Fitting a minibinder to allophanate hydrolase

The surface this binder covers is a largely hydrophobic helical stretch, bordered by a short strand, an arginine-rich loop and a nonpolar tail. It belongs to allophanate hydrolase from Gammaproteobacteria, and the sequence used here may be a single domain of the enzyme. The binder has 66 residues and meets it with two helices. All structures and binding effects described here are inferred by computation rather than measured.

Target sequence: MVRAIQWKLVHRKIPLGTSQHALPETAAIQAGVTDSLEVVVCGAHLEGLPLNGQLTERGGRLVSKTLSADKYRLYALAGGPPYRPGMVRDEANGRAIEVEVWRLPTAQFGSFVAGIPQPLGMGKVELADGRWVSGFICEGYALGRRRILRGLGGGGLMLIVWRVEVFVCGVSPFS

Starting binder: SEEEEADAALLKETLRQIMRAIRKFMRKVAELKEAGPSPESKREMKRAKEQVMEDVWSIVVKAEAQ

Backbone model:
């Protein structure tokens, strides 16, 4: 079963589910076409986590799982659920953060960005390979009394928070 | 190293606290299931979900700050 699914995905050249009337600006849904943009995510948008659907429902594709440059810190932001980290560049005391690079159709990028709540916004994130890619950046006004997330268990402890959120959301005792 | 051992112990204790919070939540879910659906039990279910997430988040942030 897994191999049959994998074969279909690898050999499928035709984009899934696009509207006839509202074709993306490129009919050739090909890698490297300028009608798509990369976005870097590090929190609830990661593959398998609660907000990943915001990427996949827009036709987003995972490009890579990688690290930021070693110049970033994560902060525990106020509010939630959903609980979100705030990523901030810190040249002196930063570390490499585990991130994913996703690729979205350009036509879907604006609605994705419009859904980003304050104090997060779209900025540029430096990756370990030196590329700068659009990604979530936290505004400075939100950092005052926030705690740094130092990444216990290689960031695994934060992943548990989001996996618990998925589990809790799915609990339905009254059906 | 000594730091690695301390982090491992902290992680282990943190996971125990998370599991305790989840078990408390599941006991509340069982109580609400037995009570059956009502406006009150649905409101309590929503609050129980919020509470376990607040608890788990607090546990994790506290561990991360050490």
């Amino acid at each position: 079963m897994v191999r049959a699914i994998q074969w279909k995905l690898v050999h499928r050249k035709i984009p899934l589910g696009t509207s006839q009337h509202a074709l993306p600006e490129t009919a050739a849904i090909q890698a490297g076409v300028t009608d798509s943009l990369e976005v870097v995510v590090c929190g609830a948008h990661l593959e398998g986590l609660p907000l990943n659907g915001q990427l996949t429902e827009r036709g987003g594709r995972l490009v890579s799982k990688t690290l930021s440059a070693d110049k970033y810190r994560l902060y525990a932001l106020a509010g939630g659920p959903p609980y979100r980290p705030g990523m901030v560049r810190d040249e002196a005391n930063g570390r490499a953060i585990e991130v994913e690079v996703w690729r979205l159709p350009t036509a879907q990028f604006g609605s994705f960005v419009a859904g980003i709540p304050q104090p997060l916004g779209m900025g540029k994130v430096e990756l370990a390979d030196g590329r700068w890619v659009s990604g979530f950046i936290c505004e400075g006004y939100a950092l005052g009394r926030r705690r740094i997330l130092r990444g216990l268990g290689g960031g695994g402890l934060m992943l548990i928070v989001w996996r618990v959120e998925v589990f809790v959301c799915g609990v339905s005792p009254f059906s | 190293s000594e730091e690695e051992e301390a982090d491992a112990a902290l992680l282990k204790e943190t996971l125990r606290q998370i599991m305790r919070a989840i078990r408390k939540f599941m006991r509340k879910v069982a109580e609400l299931k037995e009570a059956g659906p009502s406006p009150e039990s649905k409101r309590e279910m929503k609050r129980a979900k919020e509470q376990v997430m607040e608890d788990v988040w607090s546990i994790v942030v506290k561990a991360e700050a050490q």

Each variant is made from, and compared with, the parent sequence, meaning the best design up to that point. Mutations always refer to the binder.

1. Q: What does E64Q, near the end of helix 2, do? A: Predicted affinity rises, and this variant becomes the parent sequence. The glutamate hydrogen-bonds to the target backbone from Arg150 to Leu152. The neutral glutamine instead lies against target Tyr75, bonds to the backbone of Ala76 and pairs its own backbone with that of Arg147. An amide can donate as well as accept hydrogen bonds, which may suit this strand.

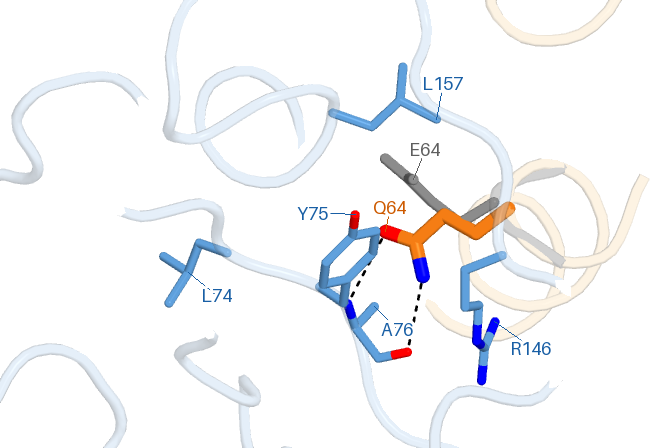
E64Q is shown with the old binder laid onto the new pose, the old side chain gray, the new one orange and target residues, including Leu74, Tyr75 and Ala76, blue. Throughout, dashed lines are the polar contacts of just the one model drawn; the discussion ignores those that don't recur across predictions.

2. Q: How does I18Q, midway along helix 1, fare? A: It ranks worse and is dropped. The isoleucine only grazes target Ile160 and Val164, and the glutamine is similarly loose beside Leu157, Ile160 and Val161. These neighbors are all hydrophobic, so the likely cost is a polar amide left without a partner.

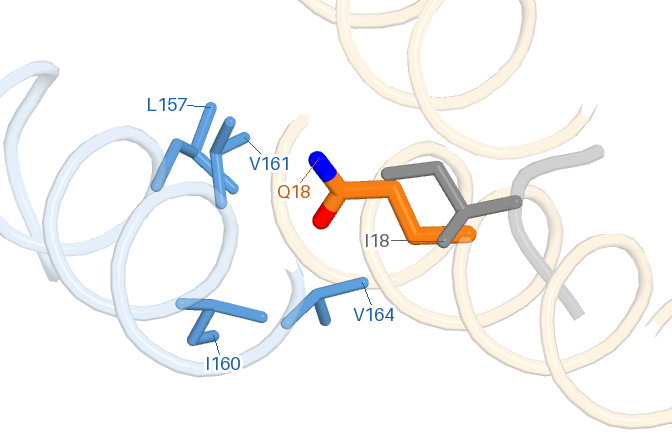
I18Q appears beside target Leu157, Ile160, Val161 and Val164.

3. Q: What follows from K33R, which exchanges positive side chains late in helix 1? A: Predicted affinity is essentially unchanged, and the parent sequence stays. The lysine rests against target Pro173, whereas the arginine hydrogen-bonds to the backbone of Ser172. The trade appears to be an even one.

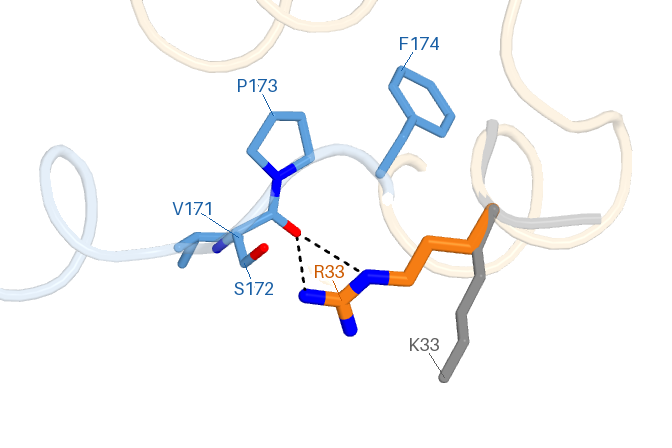
K33R is drawn with target Val171 through Phe174.

4. Q: What happens with E54R and A63L in helix 2, plus A65S just beyond it? A: The combination is predicted to improve binding, and all three mutations are carried forward. The old residues merely brush the target. Now the backbone of binder Arg54 hydrogen-bonds to target Tyr83, and those of binder Leu63 and Ser65 bond to target Arg147. The leucine also reaches target Leu149. These gains seem to outweigh the salt bridges lost by binder Asp7, though no single mutation can be credited.

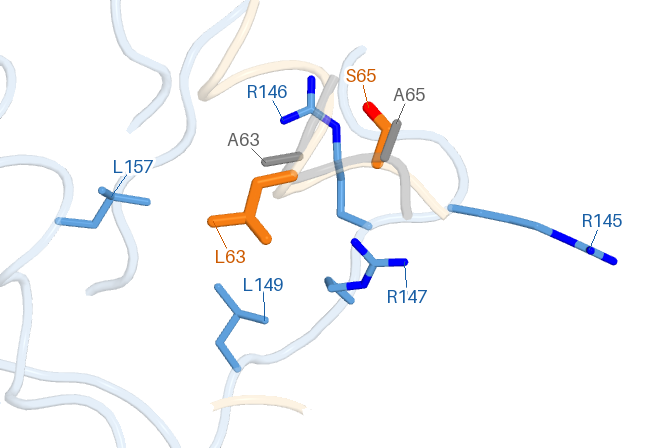
A63L and A65S are shown near target Arg145, Arg146, Arg147, Leu149 and Leu157.

5. Q: How does the calculation treat L10M in helix 1? A: It ranks about level, so leucine stays. The leucine touches target Arg147, while the more flexible methionine finds no lasting partner, suggesting that this contact contributes little.

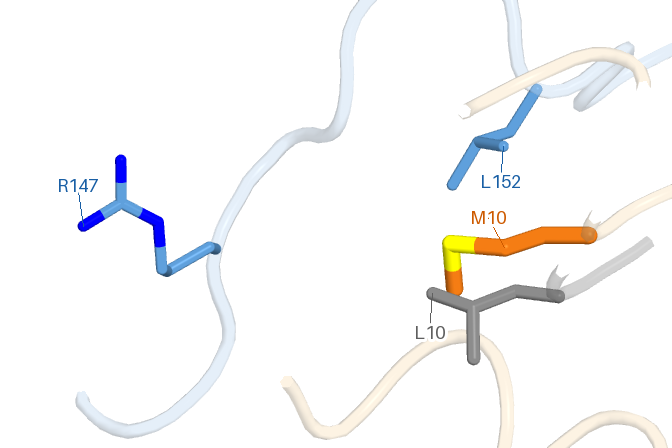
L10M appears with target Arg147 and Leu152.

6. Q: What is the effect of R54I in helix 2? A: Predicted affinity falls, and arginine is retained. The hydrogen bond from this residue's backbone to target Tyr83 gives way to a faint contact, and binder Leu63 loses its bond to target Arg147. Since isoleucine has the same backbone atoms, the cause may be indirect, perhaps a shift in how the helix sits.

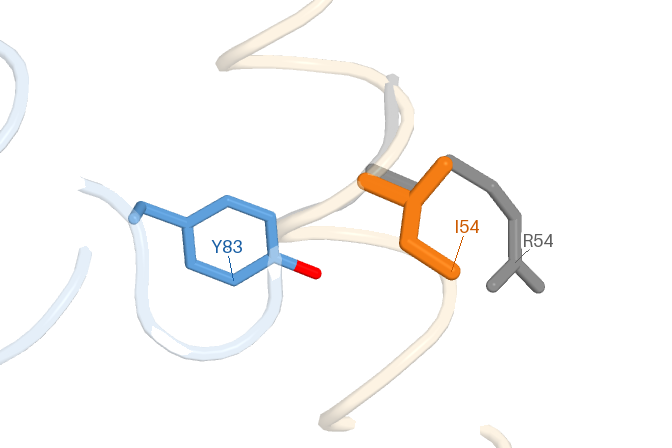
R54I is drawn beside target Tyr83.

7. Q: What comes of combining S41T, Q51E and V61I along helix 2? A: Predicted affinity is far lower, and none is kept. Before and after, binder position 41 touches target Phe174, position 51 has no stable partner, and position 61 touches target Ala76. These local contacts do not explain the drop. Farther away, binder Asp7 and Leu10 lose contacts with the arginine-rich loop, although Asp7 gains a salt bridge to target Arg150.

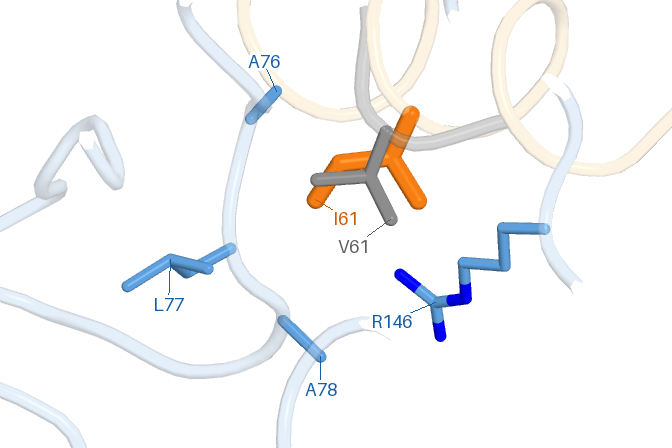
V61I is shown with target Ala76, Leu77, Ala78 and Arg146.

8. Q: How does F25E, in helix 1, compare with the parent sequence? A: It is disfavored by the calculation and set aside. The phenylalanine ring covers target Val168 and Val171, while glutamate holds on to nothing. Binder Met26 and Val29 lose their contacts too. A carboxylate is probably a poor match for this greasy patch, which offers nothing to replace the water around a charge.

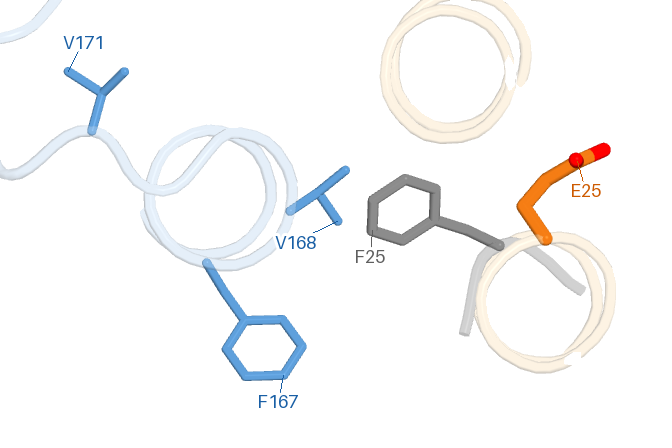
F25E appears beside target Phe167, Val168 and Val171.

9. Q: What does L63M do near the end of helix 2? A: It is predicted to impair binding, so leucine remains. Methionine still meets target Leu149, but its backbone no longer bonds to Arg147, and binder Gln66 loses packing against target Arg145 and Arg147. Leucine's branched shape may position the binder's end better than a flexible chain does.

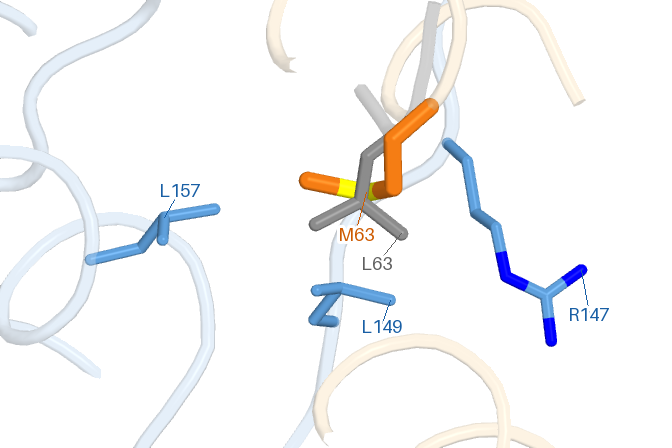
L63M is drawn with target Arg147, Leu149 and Leu157.

10. Q: What about L10V and L11T in helix 1, together with Q66N at the binder's C-terminus? A: The variant ranks worse and is discarded. In the parent sequence, Leu10 touches target Arg147, Leu11 touches target Leu152, and Gln66 lies along target Arg145 to Arg147, sharing a backbone hydrogen bond with Arg145. None of the replacements keeps a stable contact. All are shorter, so lost reach is plausible, but their effects cannot be separated.

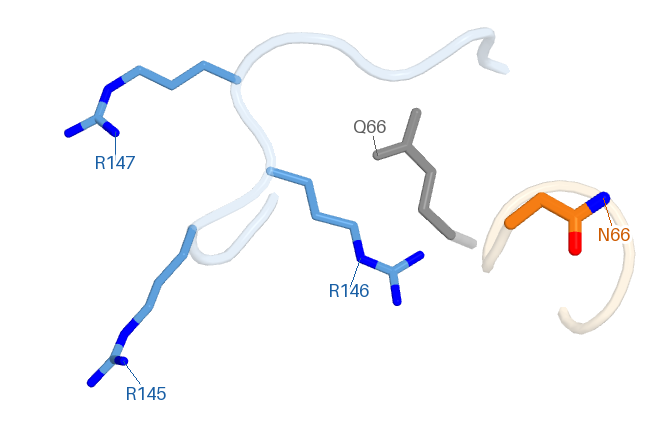
Q66N is shown alongside target Arg145, Arg146 and Arg147.

11. Q: How does W57F, an aromatic exchange in helix 2, turn out? A: Predicted affinity falls sharply, and tryptophan stays. It contacts target Ala76, Tyr83, Arg84, Pro85, Met158 and Val161, and hydrogen-bonds to the backbone of Leu77. Phenylalanine keeps only Ala76, Tyr83 and Met158. Its smaller ring lacks an NH donor, so it probably underfills the pocket as well as giving up the bond.

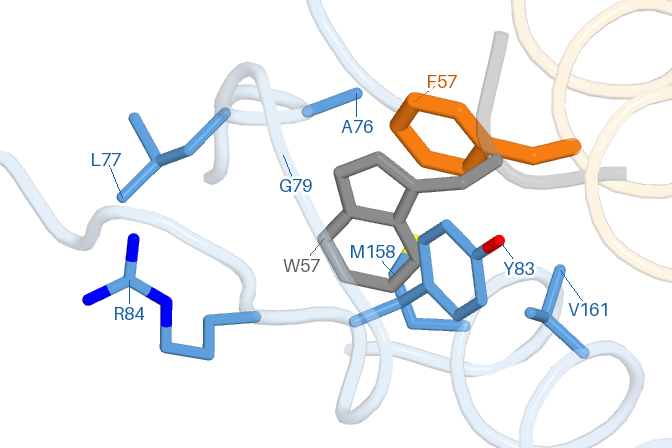
W57F appears among target residues including Ala76, Leu77, Tyr83, Met158 and Val161.

12. Q: What results from E4K, L15W and F25L, all in helix 1? A: Predicted affinity is lower, and the parent sequence stands. Lysine makes less contact with target Arg150 than glutamate does, possibly through charge repulsion. At position 15, the old and new side chains both touch target Ile160. At position 25, leucine retains target Val168 but misses Val171. Any of the three could contribute.

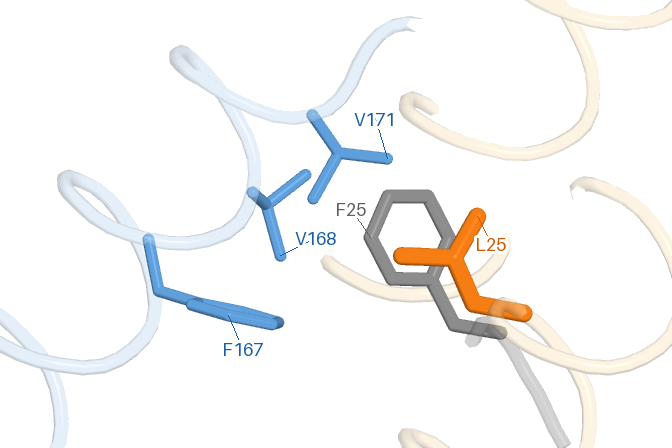
F25L is drawn near target Phe167, Val168 and Val171.

13. Q: What does V61I in helix 2 do on its own? A: It ranks far worse, so valine is kept. Contact with target Ala76 becomes marginal, and binder Asp7 and Leu10 again lose contacts with the arginine-rich loop. The extra methyl group may disturb how the binder seats. This mutation alone could account for the drop in variant 7.

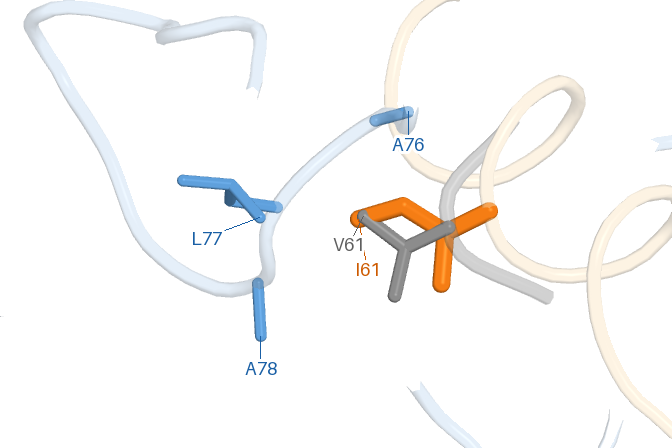
V61I is shown next to target Ala76, Leu77 and Ala78.

14. Q: How does D7E, early in helix 1, fare? A: It is favored by the calculation and joins the parent sequence. Like aspartate, glutamate lies against target Leu149 and Arg150 and hydrogen-bonds to the Arg150 backbone. It also bonds to the backbone of Gly151, so its longer reach is the likely benefit.

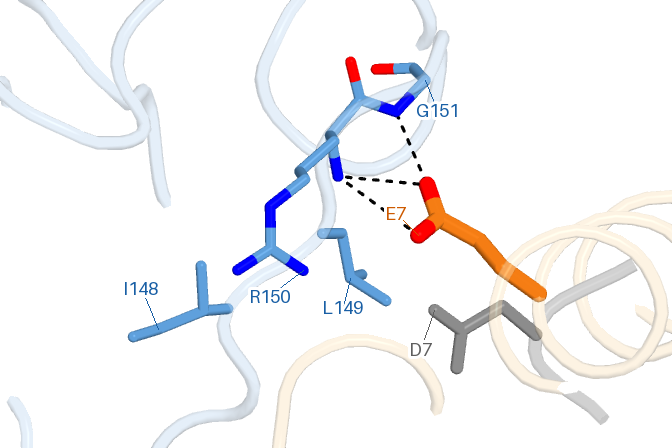
D7E appears with target Ile148, Leu149, Arg150 and Gly151.

15. Q: What happens when E7L in helix 1, K49D in helix 2 and the terminal Q66S come together? A: Predicted affinity is much lower, and none is adopted. Leucine cannot make glutamate's hydrogen bonds to target Arg150 and Gly151, and only skims Leu149. Aspartate still touches target Val168 but loses lysine's bonds to the backbone of Cys169 and Val171. Serine loses the backbone pairing with target Arg145. Each site gives up hydrogen bonding, so the penalty may be shared.

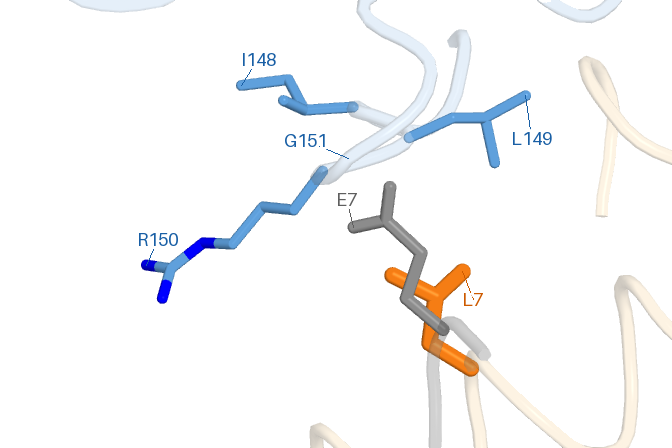
E7L is drawn beside target Ile148 through Gly151.

The best design overall is variant 14, which carries D7E, E54R, A63L, E64Q and A65S. It ranks far better than the start, and its interface is predicted with confidence.

Final binder: SEEEEAEAALLKETLRQIMRAIRKFMRKVAELKEAGPSPESKREMKRAKEQVMRDVWSIVVKLQSQ

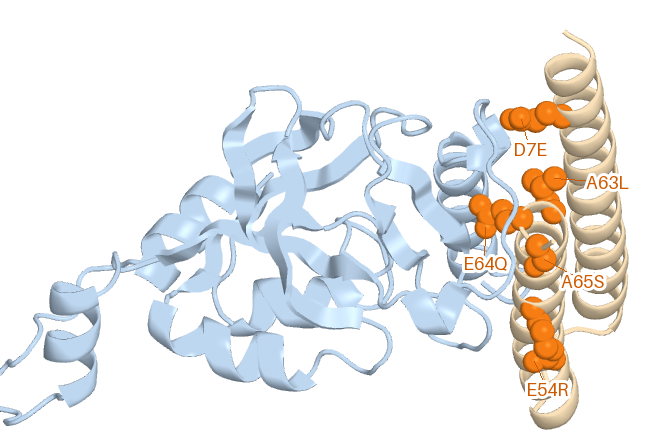
The final complex is shown with the target pale blue, the binder pale orange and the side chains that differ from the start as orange spheres.

What does this target want from a binder? The predictions favor a closely fitted hydrophobic center. On the binder, that means tryptophan at position 57 to fill its pocket and donate a hydrogen bond, compact valine at 61, phenylalanine at 25 over the target's valines, and a nonpolar side chain at 18.

Around that center, they favor hydrogen bonds to the target's backbone, from glutamate at binder position 7 and glutamine at 64. Arginine at 54 and leucine at 63 are each preferred to the replacement tried singly. Binder Lys49, Ser65 and Gln66 also form hydrogen bonds, though they are tested only in combinations. Positions 10 and 33 tolerate the similar side chains of L10M and K33R.

The predictions argue against polar or charged groups facing the hydrophobic stretch, and against assuming that a conservative swap is safe: a smaller ring at 57 and one extra methyl group at 61 are the most costly single mutations tried.